# Editing a minibinder against a ribbon-helix-helix protein

Our target was a ribbon-helix-helix domain-containing protein from an Alphaproteobacteria bacterium: MSLIQEDIKRTSKLLAIRIDGERTTVRLFDSEIKALNRICLETNTSMSEFCSAAARDPRRQEHTLTGKLRGAVISFLLDQWKPV

Our starting point was a helical minibinder of 93 residues: SSKTRDKMIKELFEAFSNLNEPEYDEVLEILLKIYKKINKKNSEMDDSEFTKEQAQQVIEELSEEFKKSSSPRVRRFIRLFIRFIRKIYGIKD

This is the structural model for those sequences.
């Protein structure tokens, strides 16, 4: 089951952002960038603001900025389940 | 039960972190789709509590995604997510 189409649809690119005022770049998959854009739109936050909060979160244990951003996106989406 | 929710979210996060790249992308698209439906028009308003009816709707959507997916690890993640929602909101099969 080697589905070349799965590999073809997965792309990554460099995203230029500011982390606490400093310009930086991270390599993320297109789906991750799409998720970031949607989250920022839905929450009325800038991408720099969301990414800075993720980069500074002391509870994030990932070793790289990319890892922290990926984890923050997933955690945000999963944390939408708030029971009554 | 905030402790129970946090424990189950950690379990889901760990399952999510074991996915390969195409599986990660598939799950992320599913989660984003459901997030958009839940937060459509995103009222900041305080019917902020997620209703049992909304949870049931999400379970139905996750079940459809389960049927569509060919990846065993993605299907397992979806099953865990459905279980999580059912336990949190007291929804039986």
């Amino acid at each position: 089951m080697s589905l070349i189409q799965e590999d073809i649809k997965r792309t990554s690119k460099l995203l230029a952002i500011r982390i606490d005022g400093e310009r930086t770049t991270v390599r993320l998959f297109d789906s991750e960038i799409k998720a970031l854009n949607r989250i920022c739109l839905e929450t009325n936050t800038s991408m720099s603001e969301f990414c800075s909060a993720a980069a500074r979160d002391p509870r994030r244990q990932e070793h790289t900025l990319t890892g922290k951003l990926r984890g923050a996106v997933i955690s945000f989406l999963l944390d939408q389940w708030k029971p009554v | 039960s905030s402790k129970t929710r946090d424990k189950m979210i950690k379990e889901l996060f760990e399952a999510f972190s074991n996915l390969n790249e195409p599986e990660y992308d598939e799950v992320l698209e599913i989660l984003l789709k459901i997030y958009k439906k839940i937060n459509k028009k995103n009222s900041e308003m305080d019917d902020s509590e997620f209703t049992k009816e909304q949870a049931q709707q999400v379970i139905e959507e996750l079940s459809e995604e389960f049927k569509k997916s060919s990846s065993p690890r993605v299907r397992r993640f979806i099953r865990l997510f459905i279980r999580f929602i059912r336990k949190i909101y007291g929804i039986k099969d």

The site had two main parts. The binder's second helix lay along the target's Phe29 to Glu42, a stretch rich in charged side chains. Its four helices also gathered around the target's largely hydrophobic segment from Ile74 to Trp81.

Every structure here, and every gain, loss or tie, was computed rather than measured. Each candidate was built on the best design so far, the incumbent, and compared with it.

## Phe81Tyr

Given Phe81Tyr, the first candidate was expected to roughly equal the incumbent in binding. This fourth-helix ring still rested on the target's Leu78 and Trp81, and now also hydrogen-bonded to the tryptophan. Elsewhere, binder Asp47 gained a salt bridge with target Lys82. The additions brought no clear benefit, and we kept the starting design.

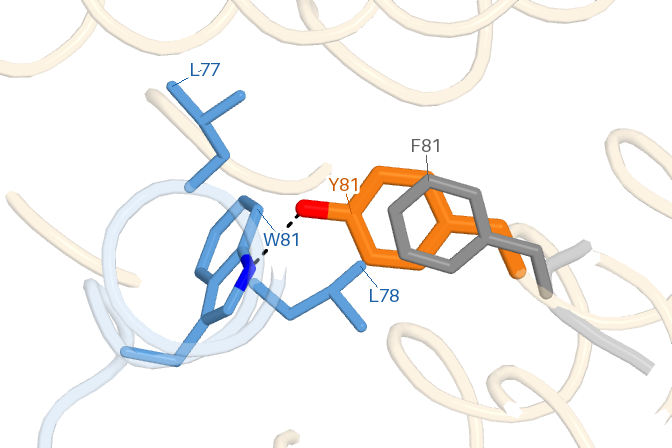
Phe81Tyr beside target Leu77, Leu78 and Trp81, with the old side chain gray, the new one orange and target residues blue. Here and below, any dashes link polar atoms that lie close in one sampled model; the text counts only contacts that most of the models share.

## Phe13Ile

The Phe13Ile candidate was predicted to bind about as tightly as the incumbent. In the first helix, phenylalanine had covered the target's Gly71 and Ile74, whereas isoleucine only grazed Ile74, Ser75 and Leu78. The ring seemed dispensable, but nothing was gained by replacing it.

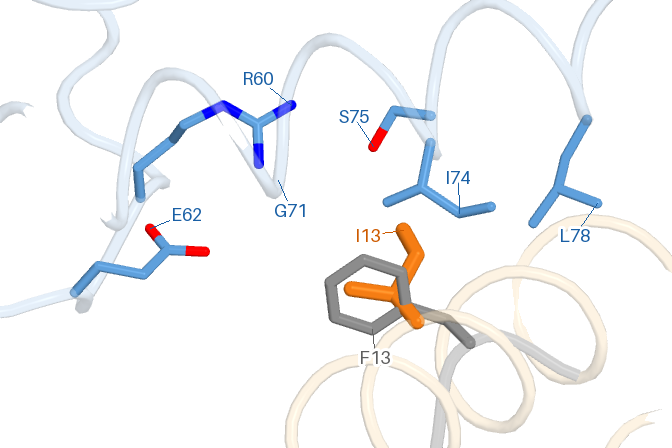
Phe13Ile with target Gly71, Ile74, Ser75 and Leu78.

## Pro22Ile + Tyr24Phe + Leu28Ala

This combination was computed to reduce affinity and was set aside. It could not be placed reliably on the target, so we had only the old contacts to go on.

In the second helix, Pro22 had no lasting partner. Tyr24 had hydrogen-bonded to target Glu32 and leaned on Ile74, while Leu28 lay against target Ser31, Glu32 and Ala35. Losing the hydroxyl or the leucine's bulk might have hurt, but we could not separate the three edits.

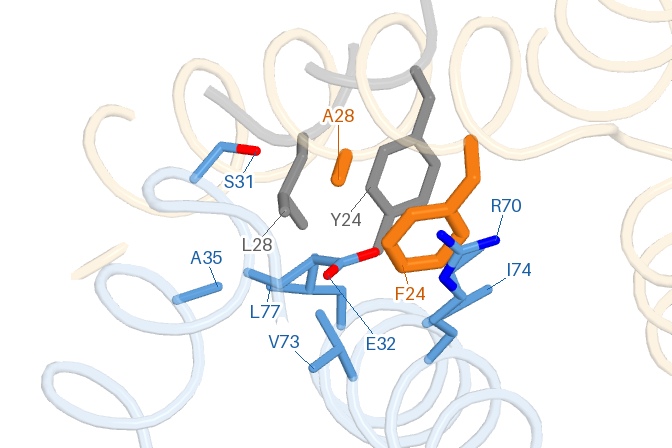
Tyr24Phe + Leu28Ala near target Ser31, Glu32, Ala35 and Ile74.

## Ile9Val + Val58Ala + Phe81Tyr

Here the prediction was no real gain or loss, and the incumbent stayed. Shortening first-helix Ile9 gave up its contact with target Leu78. The third helix's Ala58 still reached target Trp81, and the new tyrosine hydrogen-bonded to target Gln80 and Trp81. Around that tryptophan, binder Ala55 came in as Phe50 and Phe84 withdrew, so the changes may have balanced out.

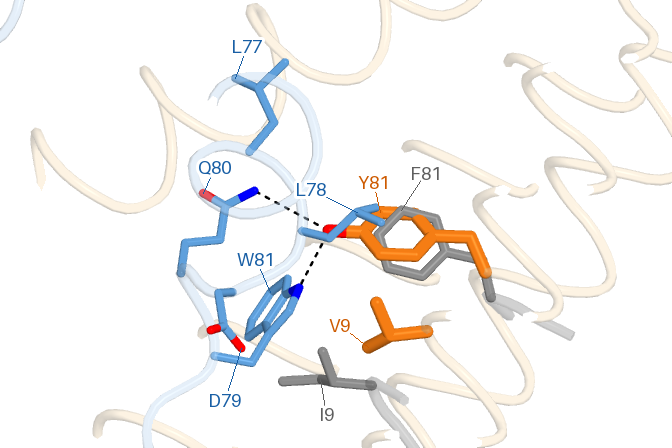
Ile9Val + Phe81Tyr with target residues Leu77 through Trp81.

## Glu21Arg

The Glu21Arg candidate probably bound far worse, according to the prediction, and was discarded. Glu21, early in the second helix, had rested against target Phe29. With arginine, no dependable binding arrangement emerged. The target's Arg10 lay nearby, so repulsion after the charge reversal was a plausible cause.

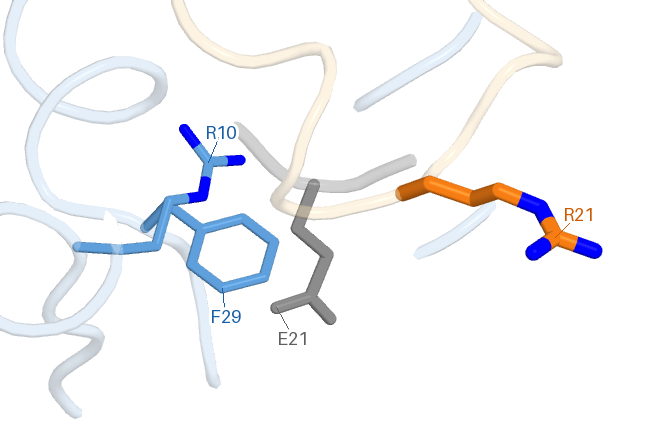
Glu21Arg, laid onto the earlier design's pose, near target Arg10 and Phe29.

## Asn39Asp

Asn39Asp left predicted affinity essentially unchanged and was not adopted. This second-helix asparagine had only brushed target Glu42. Aspartate put a negative charge beside that glutamate, apparently at little cost, perhaps because the contact was marginal.

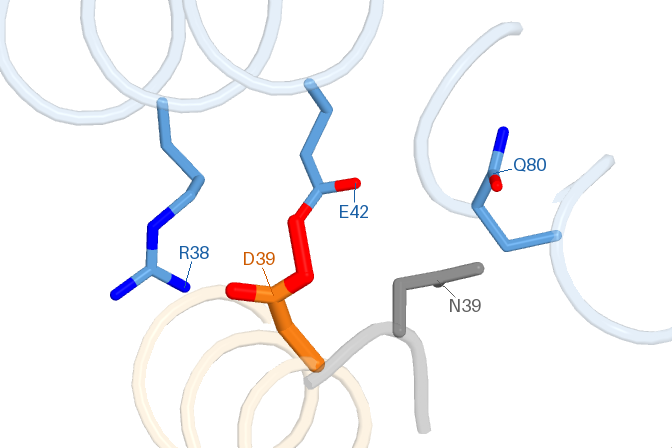
Asn39Asp with target Arg38, Glu42 and Gln80.

## Tyr24Ile + Glu29Asp + Phe81Met

With these edits, binding was expected to fall short of the incumbent's, so none was retained. The complex was too uncertain to read new contacts. The edits removed the tyrosine that bonded to target Glu32, shortened the acid paired with target Lys34, and replaced the ring against target Leu78 and Trp81. Both candidates that altered binder Tyr24 had fared worse, though neither isolated it.

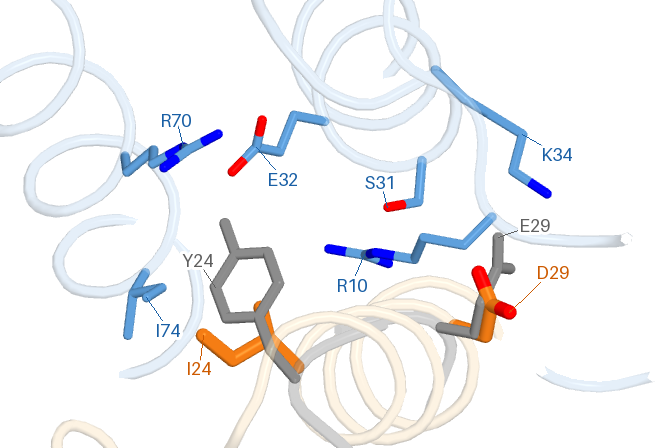
Tyr24Ile + Glu29Asp, laid onto the earlier design's pose, near target Glu32, Lys34 and Ile74.

## Phe13Ala

The Phe13Ala candidate was modelled as binding about as tightly as the incumbent, which remained. Alanine gave up the ring's contacts with target Gly71 and Ile74 and made no stable replacements. Evidently, a visible contact could contribute very little.

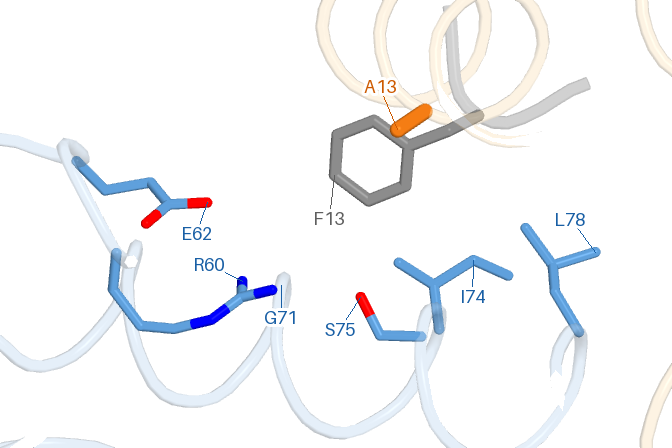
Phe13Ala with target Gly71, Ile74 and Leu78.

## Glu49Asn

Glu49Asn was computed to be about neutral for affinity and was not kept. The third-helix glutamate had only skimmed the target's terminal Val84, and asparagine found no regular partner. There was probably little to lose at this edge.

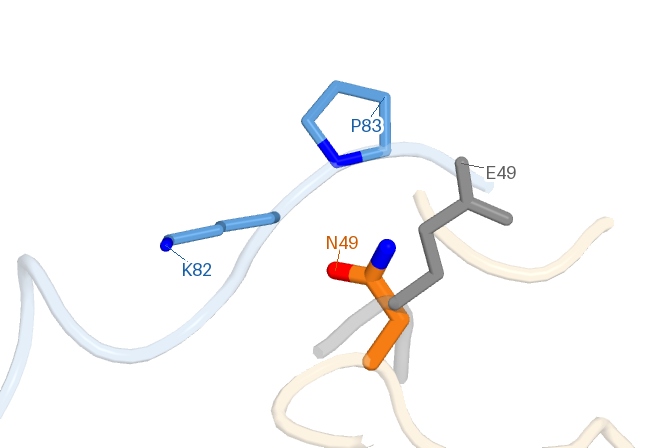
Glu49Asn, with the old binder laid onto the new pose, near target Lys82 and Pro83.

## Phe13Val

Phe13Val brought no appreciable predicted gain or loss, leaving the incumbent in place. Valine kept contact with target Ile74 but not Gly71. Binder Tyr24 also lost its hydrogen bond to target Glu32, which cautioned against blaming that bond alone for the earlier setbacks.

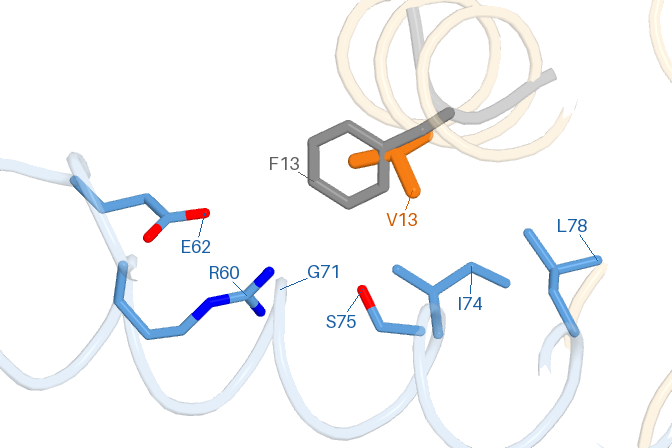
Phe13Val with target Gly71, Ile74 and Leu78.

## Glu29Phe

By the prediction, Glu29Phe probably bound about equally well, and we passed it over. The binder's second helix lost its salt bridge to target Lys34, and the ring found nowhere to settle. Water competes for surface charges, which may explain why that pair was worth so little.

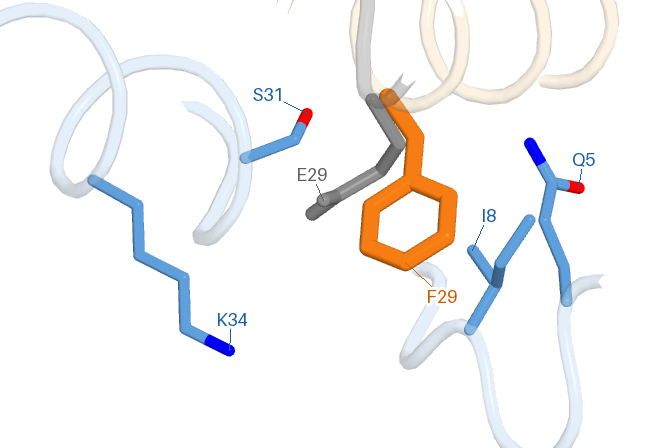
Glu29Phe near target Ser31 and Lys34.

## Lys36Ile

Lys36Ile greatly increased predicted affinity, and this candidate became the incumbent. The second-helix lysine had lain against target Arg38, bringing two positive charges together. Isoleucine kept the contact without the charge. The likely explanation was relief of repulsion, with a nonpolar side chain suiting the arginine's hydrocarbon stem. The gain came even though binder Leu28 lost touch with target Ala35.

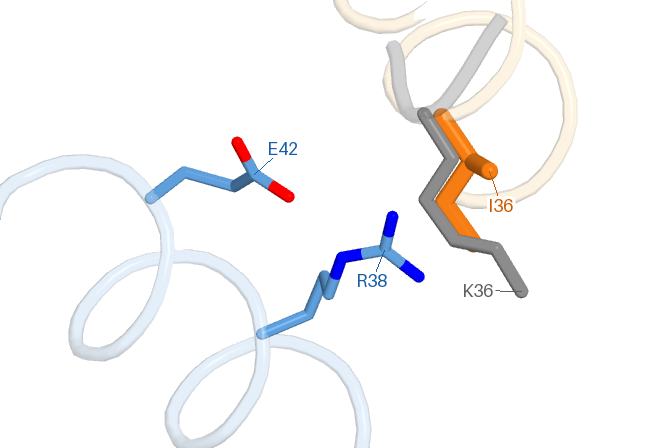
Lys36Ile with target Arg38 and Glu42.

## Phe13Tyr

Given Phe13Tyr, the candidate was expected to roughly match the incumbent, so phenylalanine stayed. The ring still covered target Gly71 and Ile74, and gained a hydrogen bond to target Glu62. Meanwhile, binder Arg5 came near the like-charged target Lys82. Position 13 again appeared indifferent to the side chains tried.

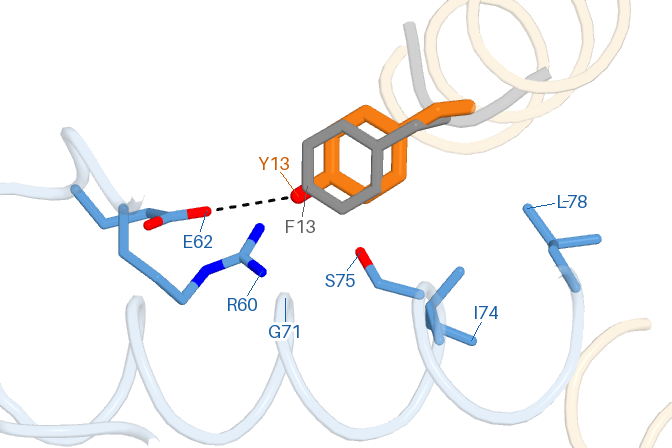
Phe13Tyr with target Glu62, Gly71 and Ile74.

## Phe81Tyr, on the Lys36Ile background

This candidate was predicted to bind more tightly and became the incumbent. In this background, phenylalanine had contacted only target Trp81. Tyrosine hydrogen-bonded to that residue and to the backbone of target Leu77 and Leu78, while also leaning on Leu78, as binder Phe77 now did.

Those backbone bonds had not appeared in either earlier candidate with this edit. The hydroxyl's value therefore seemed to depend on how the rest of the binder positioned it.

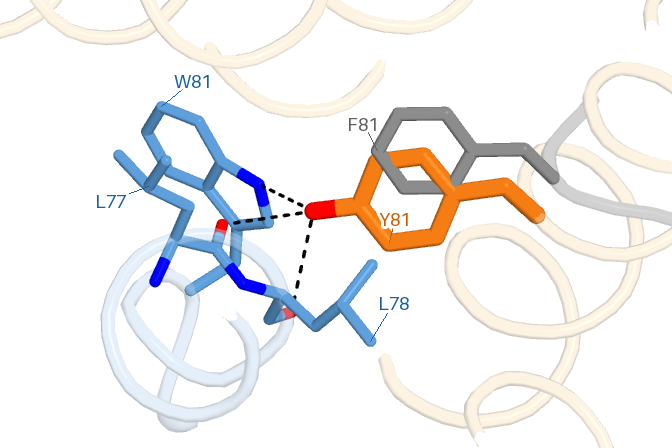
Phe81Tyr with target Leu77, Leu78 and Trp81.

## Phe16Val + Asp25Leu + Val58Ala

Together these edits were computed to enhance affinity, and all were carried forward. The smaller Val16, in the first helix, and Ala58 preserved contacts with target Ile74 and Trp81, respectively. In the second helix, Leu25 traded a hydrogen bond with target Ser31 for packing against target Arg10 and Phe29.

Binder Glu29 took up bonding to Ser31, and binder Tyr35 reached target Arg38, although binder Asn39 lost a hydrogen bond to target Glu42. The added nonpolar contact offered a reasonable explanation, but no edit could be credited alone.

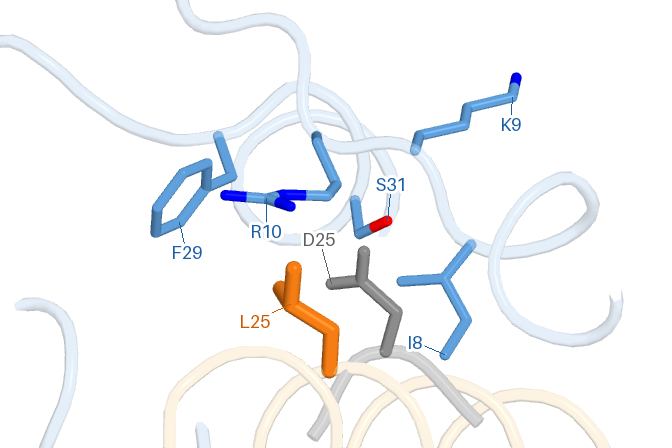
Asp25Leu with target Arg10, Phe29 and Ser31.

## Leu31Ile + Asn39Lys + Tyr89His

This candidate was predicted to bind worse, and we dropped it. Second-helix Ile31 kept target Leu77 but lost Leu78. Lys39 only grazed target Arg38 and Glu42, where asparagine had packed against Glu42. Fourth-helix His89 held target Trp81 but lost Pro83. Other contacts shifted both ways, and thinner hydrophobic packing was a possible cause.

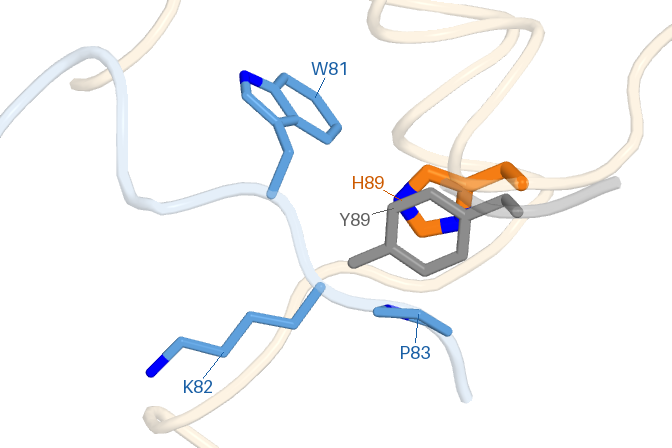
Tyr89His with target Trp81, Lys82 and Pro83.

## Asn39Lys

Alone, Asn39Lys probably bound about as well as the incumbent, by the prediction, and was not adopted. Lysine lay against target Glu42 as asparagine had, without forming a salt bridge, while contacts around target Trp81 reshuffled. This suggested that the preceding loss involved Leu31Ile, Tyr89His or the combination.

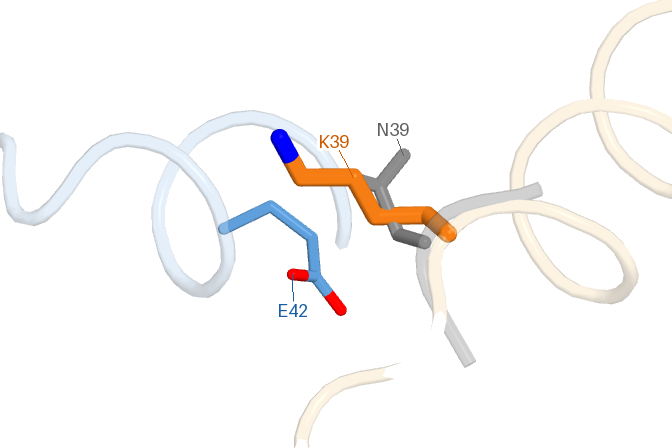
Asn39Lys beside target Glu42.

## The resulting design

The best design carried Phe16Val + Asp25Leu + Lys36Ile + Val58Ala + Phe81Tyr: SSKTRDKMIKELFEAVSNLNEPEYLEVLEILLKIYIKINKKNSEMDDSEFTKEQAQQAIEELSEEFKKSSSPRVRRFIRLYIRFIRKIYGIKD

It was predicted to bind far better than the start, with a confidently modelled interface.

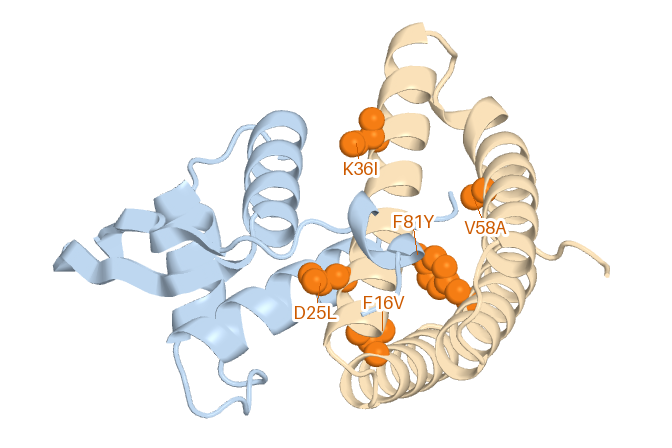
The final complex, with the target pale blue, the binder pale orange and side chains that differ from the start as orange spheres.

## What the predictions favored

The clearest preference was for a nonpolar side chain at binder position 36, against target Arg38. Positive residues were disfavored there and at binder position 21, where glutamate was retained near target Arg10 and Phe29. Leucine at binder position 25 suited that same patch, on the evidence of a combined edit.

The target's Ile74, Leu77, Leu78 and Trp81 formed the hydrophobic center. Binder Tyr81 was favored there when it could reach the target's backbone. Binder Tyr35 spanned both parts of the site but was never varied. Tyr24, Leu28, Leu31 and Tyr89 looked worth preserving, although they were changed only in groups.

Binder positions 13, 29, 39 and 49 tolerated their single edits without benefit. Overall, the predictions favored avoiding positive charge near the target's arginines, preserving hydrophobic packing, and pairing hydrogen bonds with close-fitting side chains.